Reading the interface of a minibinder

The target, a putative sensory transduction regulator from Paracoccus homiensis: MRSIVASLCLASLTAFGAAAQVPGDADVIEILMQERGFAVQRSIDQFGDPQIRSQIDGTRFSIYFYECAPGPCGSIQFVALFDGQPPPDPRRLNSWNRDFRFAKTYADRSGDVVVEMDVSLTDDGIGRNNFYDILDRWRVTLAEFRRYHNR

The starting binder, 91 residues long: MEVEVPGSDDNKLTIRVFVLRDDDGKIVAIVVVKRDGKTRGILLEASEIEYDTVKFRDKNGKLFEARVAFTPGDSDPDSPRVEVEIREVEE

Predicted starting complex, target first:
Amino acid sequence: MRSIVASLCLASLTAFGAAAQVPGDADVIEILMQERGFAVQRSIDQFGDPQIRSQIDGTRFSIYFYECAPGPCGSIQFVALFDGQPPPDPRRLNSWNRDFRFAKTYADRSGDVVVEMDVSLTDDGIGRNNFYDILDRWRVTLAEFRRYHNR
Amino acid sequence: MEVEVPGSDDNKLTIRVFVLRDDDGKIVAIVVVKRDGKTRGILLEASEIEYDTVKFRDKNGKLFEARVAFTPGDSDPDSPRVEVEIREVEE
């Protein structure tokens, strides 16, 4: 068996990622999530924007990408859906919103319960370890939500 | 930053490099290699000048290896140099 080495191209890349932040790029977000042990499935939403599907502790969730110019998207939104049976008490949803930080919850038009958490990734953004902390906060948020609402 | 592999017209391989600064000040490069819709990532710290490799196959089943080197910038440490070399590897 012989190794054949053919160097096709040497590209001199000057990276100008200076005080770099986690960009709103689905490839980067996927890789960072995989680094933290998440299984990631990629898709495209109805507007052609990236979408990630994943799960944590048995709870499925999606990440939607917003403000996607020809370049990195300006923000992402974590979303988990829980079926609305039994119908949620709006006062308990309101109390959860008041008593817990980082995410909001509401019943959608179909009666399902939504938990959302938005993260801005534009301009001064966040560092890689801050993004890992956001993933940990999302895990805790979902666990607290399930416990609080007996899900 | 995006680099397409020359000579892969019908089976594009793209390499994208994102340079990040961790909260402790270290420079990290995320090298994304995409082929046929599949994504593979390589994470490199600035303290490493050595290569890391990603193996992949073209549409004819030929095996290739992409080596990525991350070098801190001489005149601007916040502007690191990333070099990519691709070679065919026989099994």
């Amino acid at each position: 068996m012989r190794s054949i080495v053919a160097s096709l191209c040497l590209a001199s890349l000057t990276a100008f990622g200076a005080a770099a932040q986690v960009p709103g790029d689905a490839d980067v977000i996927e890789i960072l999530m995989q680094e933290r042990g998440f299984a990631v499935q990629r898709s495209i939403d109805q507007f052609g924007d990236p979408q990630i599907r994943s799960q944590i502790d048995g709870t499925r969730f999606s990440i939607y990408f917003y403000e996607c110019a020809p370049g990195p998207c300006g923000s992402i939104q974590f979303v988990a859906l829980f079926d609305g049976q039994p119908p949620p008490d709006p006062r308990r949803l309101n109390s959860w919103n008041r008593d817990f930080r980082f995410a909001k919850t509401y019943a959608d038009r179909s009666g399902d319960v939504v938990v959302e958490m938005d993260v801005s990734l534009t301009d001064d953004g966040i560092g890689r370890n801050n993004f890992y902390d956001i993933l940990d906060r999302w895990r805790v948020t979902l666990a607290e939500f399930r416990r609080y609402h007996n899900r | 930053m995006e680099v397409e592999v020359p000579g892969s017209d019908d089976n594009k391989l793209t390499i994208r490099v994102f340079v990040l600064r961790d909260d402790d000040g270290k420079i990290v490069a995320i090298v994304v290699v995409k082929r046929d819709g599949k994504t593979r990532g390589i994470l490199l710290e600035a303290s490493e000048i050595e290569y890391d490799t990603v193996k992949f196959r073209d549409k004819n089943g030929k095996l290739f290896e992409a080596r990525v080197a991350f070098t801190p910038g001489d005149s601007d440490p916040d502007s690191p140099r990333v070099e990519v070399e691709i070679r065919e590897v026989e099994e």

The site combines the target's long N-terminal loop, a helix carrying Asp27, Val28, Ile31 and Leu32, and a patch around Arg128. The binder initially meets it mainly through its second and third strands. All structures and binding changes here are computed, not measured in the lab. Every swap is in the binder, and each step starts from the best design so far.

Q: Are E4K and V28F together likely to hurt the interaction with the target?

A: No, they are predicted to help, and both are kept. In the third strand, binder Val28 only grazes target Arg128, whereas Phe28 packs against it. An aromatic face suits arginine's flat, charged end, which may explain the gain. Position 4 has no steady contact either way, though its share cannot be separated.

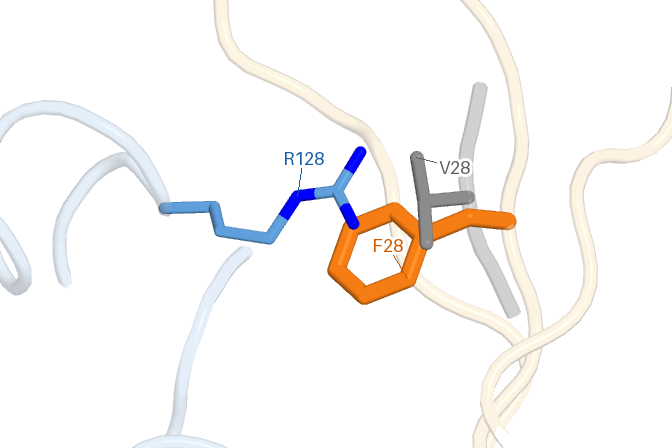
V28F beside target Arg128, with the old side chain gray, the new one orange and target residues blue. These views use one predicted model apiece and draw its polar contacts as dashes; only those that persist from model to model count as bonds in the text.

Q: Would the R16H, E90D variant outcompete the best design so far?

A: No, it is predicted to lose. Binder Arg16, in the second strand, forms salt bridges with target Asp25 and Asp27; the shorter, mostly uncharged histidine loses them. That loss plausibly outweighs Asp90's new salt bridge to target Arg2 and hydrogen bond to the Ser3 backbone.

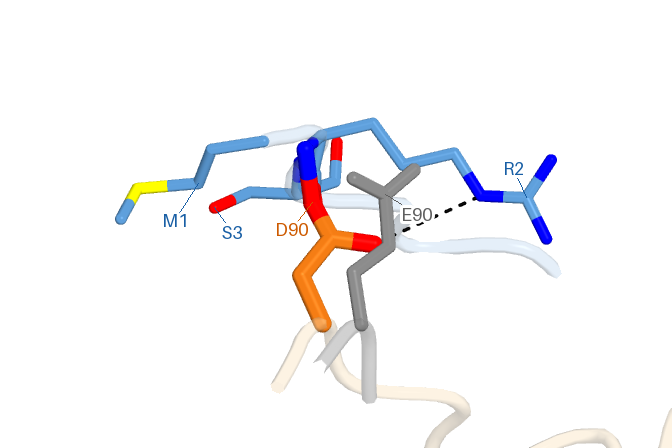
E90D near target Met1, Arg2 and Ser3, with the old binder overlaid on the new pose.

Q: If the V3D, V84R variant were built, would it beat the best design so far?

A: Probably not; it is predicted to fall far short, with no reliable binding arrangement. Neither binder valine steadily touches the target, so contacts do not explain this. Putting charges in place of strand-favoring valines may disturb the binder's own fold.

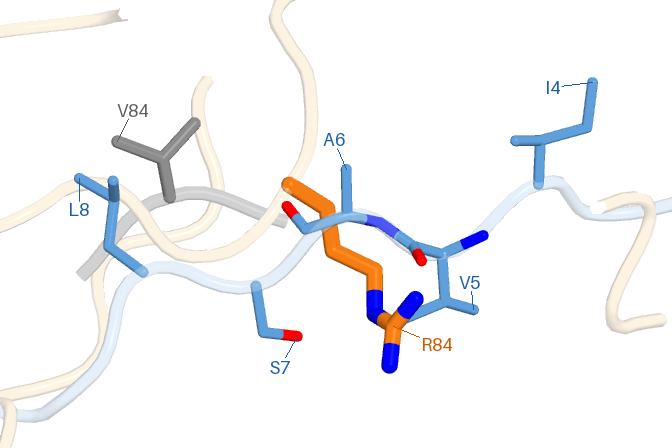
V84R near target residues Ile4 to Leu8, with the variant overlaid on the earlier pose.

Q: Do E2N, I86V and R87V improve binding, or are they a liability?

A: Neither; the set is predicted to be neutral and is not kept. In the binder's last strand, Val86 gains a backbone hydrogen bond with target Cys9, and Val87 brushes the same loop. Position 2 stays out of contact, while binder Asp23 stops packing on target Arg128.

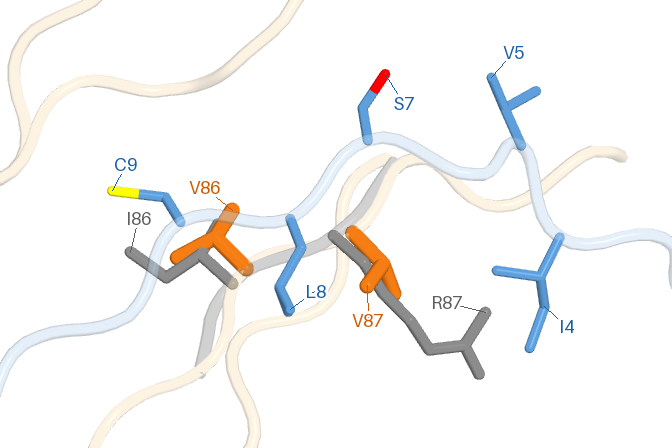
I86V and R87V near target Val5, Ser7, Leu8 and Cys9, with the old binder overlaid on the new pose.

Q: Could F28A, D76A and D78I give the binder a tighter hold?

A: No, the modelled hold is looser. Binder Ala28 is too small to reproduce the ring's packing on target Arg128, and binder Arg21 loses its backbone hydrogen bond to target Ala20. Loop positions 76 and 78 had little or no contact to lose. This supports a role for Phe28 without isolating it.

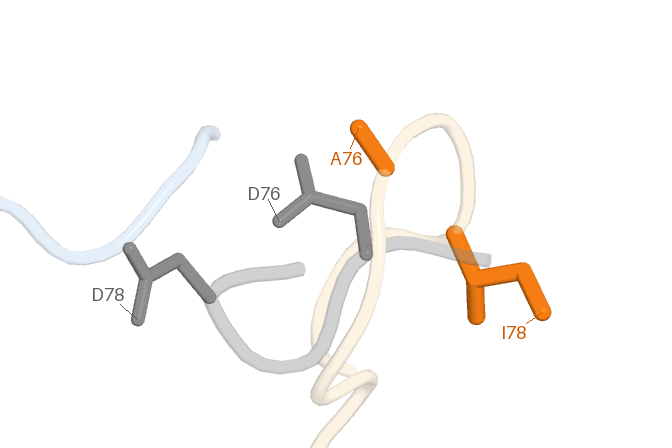
D78I and D76A, with the old binder overlaid on the new pose and no target residue close enough to draw.

Q: Is the L43V, E45S variant a stronger binder than the best design so far?

A: No, it is predicted to be equivalent and is set aside. Binder Val43, in the fourth strand, packs on target Glu35 instead of skimming Leu32, Arg128 and Tyr132. Ser45 gives up the glutamate's salt bridge to target Arg128, so that bridge seems dispensable or compensated.

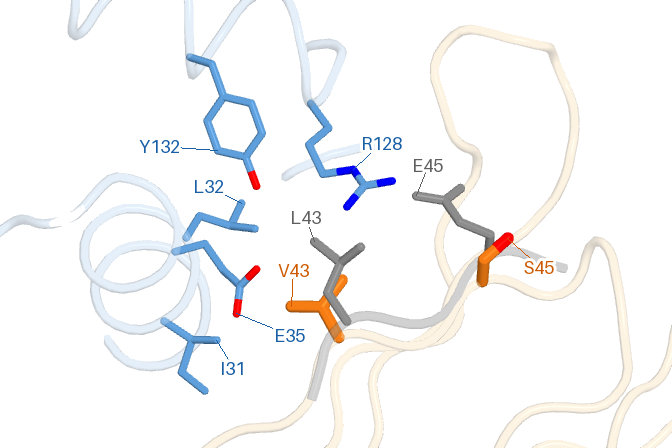
L43V and E45S near target Leu32, Glu35, Arg128 and Tyr132.

Q: Are M1V, L43Y and R81F likely to hurt the interaction?

A: No, the predicted interaction stays about the same, and none is kept. Binder Tyr43 packs on target Leu32, Glu35 and Arg128 and hydrogen-bonds to the arginine. Binder Val1 and Phe81 reach target Leu10 and Cys9. Packing on target Leu13 is lost elsewhere, however, and the added contacts bring no net benefit.

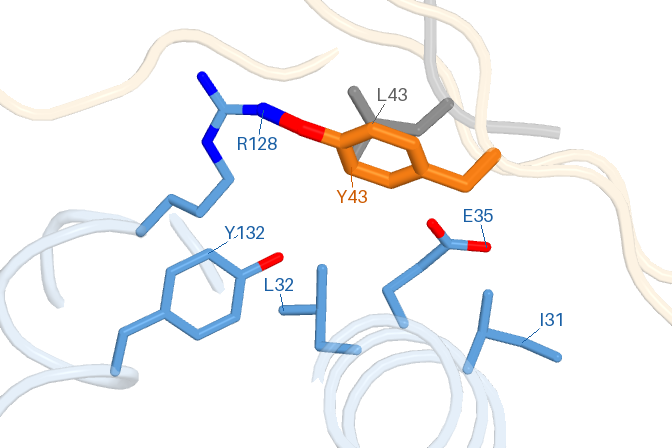
L43Y near target Leu32, Glu35, Arg128 and Tyr132.

Q: Would the V5I, F18Y, L43Y variant outcompete the best design so far?

A: No, it is predicted to lose heavily, with no trustworthy pose. Tyr43 was tolerated in the previous step, and binder Val5 has no steady contact. Suspicion falls on binder Phe18, which packs on target Asp25 and Val28 and may have no room for a hydroxyl.

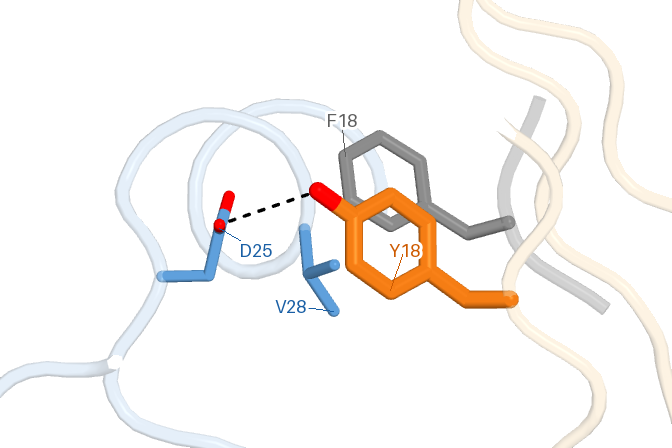
F18Y beside target Asp25 and Val28.

Q: If built, would the F18K, V19S, D23F variant beat the best design so far?

A: Probably not; the prediction is far worse, and the complex is left uncertain. Lysine removes the ring at 18, and serine makes the neighboring strand position polar. Binder Asp23, in a loop, hydrogen-bonds to the backbone of target Arg128 and Asn129, which a phenylalanine side chain cannot do. Any of these could be responsible.

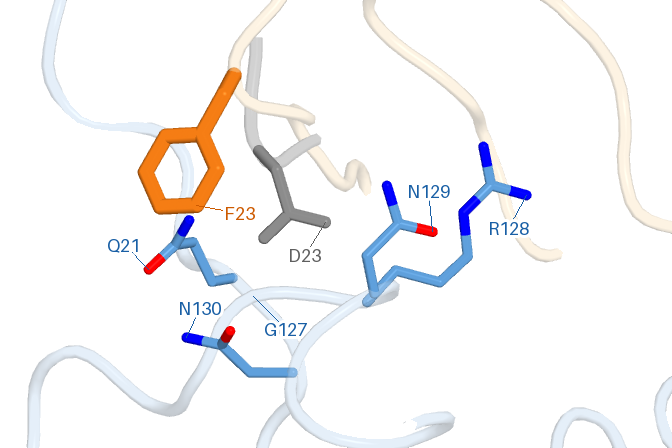
D23F near target Gly127, Arg128 and Asn129, with the variant overlaid on the earlier pose.

Q: Do R16M, D23L and V84Q improve binding, or are they a liability?

A: They are a large predicted liability, leaving no dependable pose. Methionine lacks the charge for Arg16's salt bridges, and leucine, though close to aspartate in size, cannot accept its hydrogen bonds. Both losses are plausible causes, as is a structural cost from replacing binder Val84.

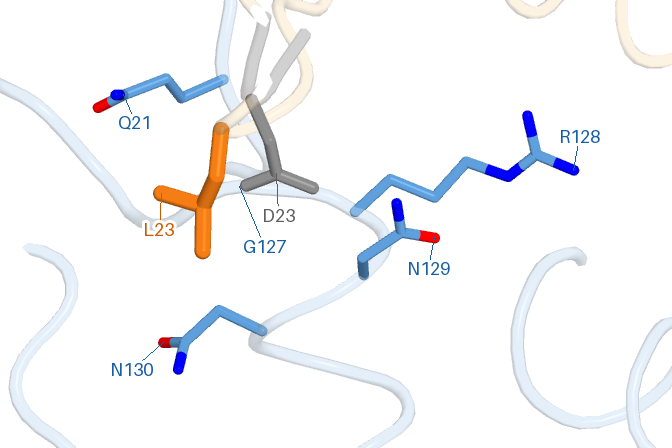
D23L near target Gly127, Arg128 and Asn129.

Q: Could L20H and K34S give the binder a tighter hold?

A: No, the predicted hold is far looser, with no convincing placement. Binder Leu20 packs on target Ala20 and Pro23, a nonpolar surface probably less suited to histidine. Serine also removes binder Lys34's salt bridge to target Asp27, and relieving the lysine's closeness to positively charged target Arg42 does not appear to compensate.

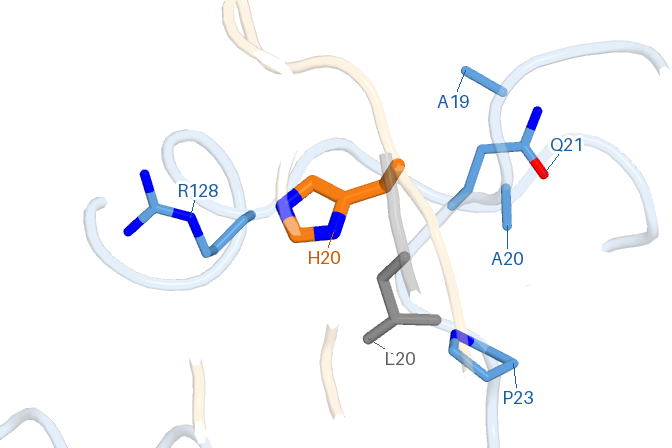
L20H near target Ala19, Ala20, Gln21 and Pro23.

Q: Is the I27L, S79D, R87H variant a stronger binder than the best design so far?

A: No, it is computed to be equivalent and is not kept. Binder Leu27 grazes target Ala19 just as isoleucine did. Asp79 and His87, at previously uninvolved positions, now brush target Leu10 to Ser12 and pack on Met1, respectively. These contacts seem too peripheral to matter.

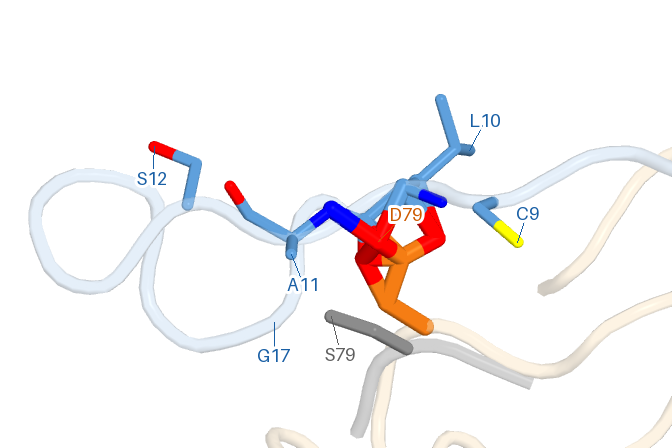
S79D near target Leu10, Ala11 and Ser12, with the old binder overlaid on the new pose.

Q: Are R87V, E88Q and E90P likely to hurt the interaction?

A: No, they are predicted to help greatly, and all are carried forward. The binder's end loses its charged side chains beside a largely nonpolar target stretch. Val87 brushes target Cys9 and Leu10, Gln88 makes a backbone hydrogen bond with Ser7, and Pro90 packs on Ile4. The pose also shifts, adding a hydrogen bond from binder Thr39 to target Glu30. R87V appeared earlier in a neutral set, so it may not suffice alone.

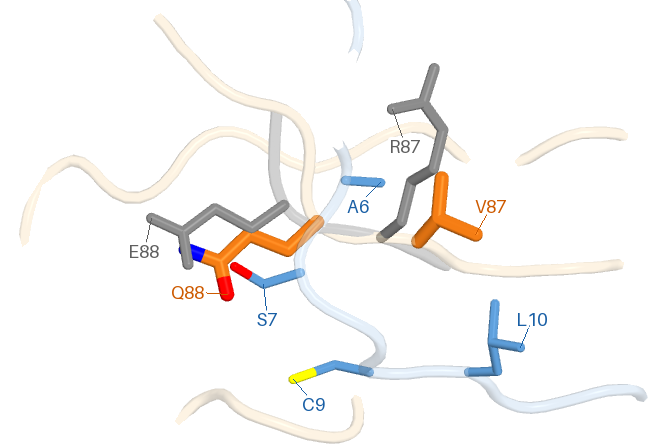
R87V and E88Q near target Ser7, Cys9 and Leu10, with the old binder overlaid on the new pose.

Q: Would the R21K, E45D, I86V variant outcompete the best design so far?

A: Yes, it is predicted to, and these swaps are kept. Binder Lys21 retains the backbone pairing with target Ala20, loses a hydrogen bond to Ala19 and adds packing on Gln21. Asp45 preserves the salt bridge to target Arg128, while Val86 only skims the target's loop. The pose shifts again: binder Val19 packs on target Leu13, and binder Val82 hydrogen-bonds to it backbone to backbone. The gain may owe more to this resettling than to any single swap.

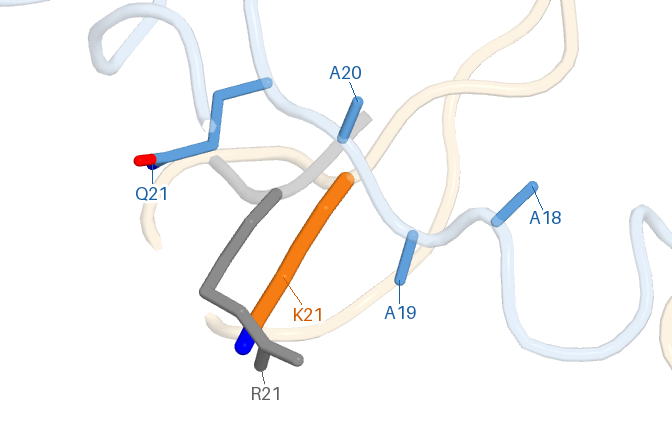
R21K beside target Ala19, Ala20 and Gln21.

Q: If built, would the V3E, P6I, L43V variant beat the best design so far?

A: Probably not; it is predicted to fall short. Binder Val43 again packs on target Glu35, as it did in a neutral set. Glu3 has no steady contact, Ile6 loses proline's light touch on target Ser7 and Leu8, and binder Val19 leaves target Leu13. The cause is unclear, but may be indirect.

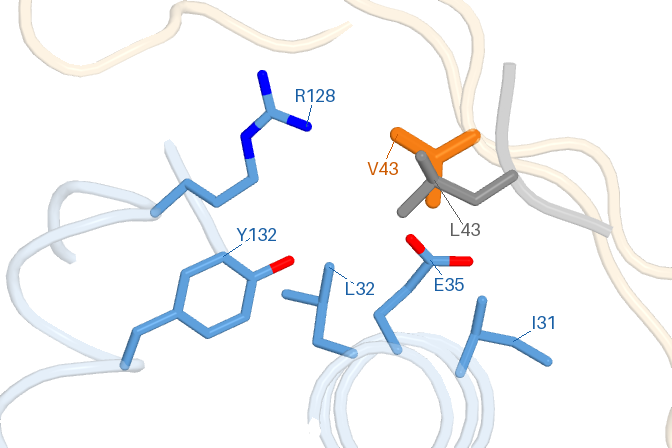
L43V near target Ile31, Leu32, Glu35, Arg128 and Tyr132.

The best design overall is predicted to bind far better than the start, with a confidently modelled interface. It carries E4K, R21K, V28F, E45D, I86V, R87V, E88Q and E90P: MEVKVPGSDDNKLTIRVFVLKDDDGKIFAIVVVKRDGKTRGILLDASEIEYDTVKFRDKNGKLFEARVAFTPGDSDPDSPRVEVEVVQVPE

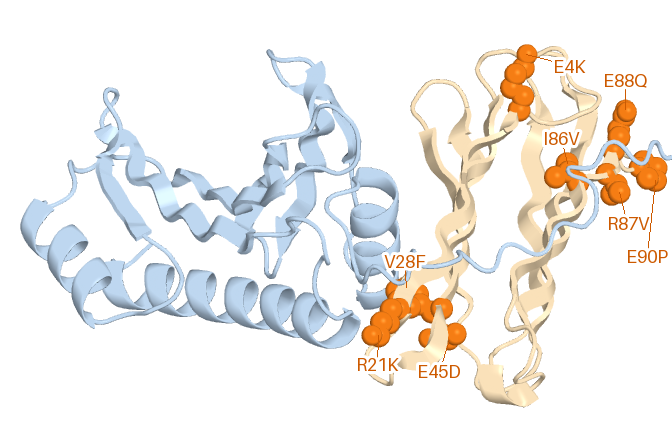
The final complex, with the target pale blue, the binder pale orange and side chains that differ from the start as orange spheres.

Because the swaps came in groups, each position's role is an inference. The predictions favor positive charges at binder positions 16 and 34, facing target Asp25 and Asp27. They favor nonpolar packing from binder Phe18, Leu20 and Ile30 across target Pro23, Val28, Ile31 and Leu32, with binder Val17 and Val19 against target Leu13. Around target Arg128, they favor an aromatic ring at binder position 28 and an aspartate at 23 to hydrogen-bond with the backbone, supported by acids at 22 and, less critically, 45. An uncharged Val87, Gln88 and Pro90 are favored together, although they keep no steady contacts in the final model.

The predictions argue against removing the positive charges at 16 and 34, adding polarity at 18 or 20, making 23 hydrophobic, or replacing the valines at 3 and 84 with charged or polar residues.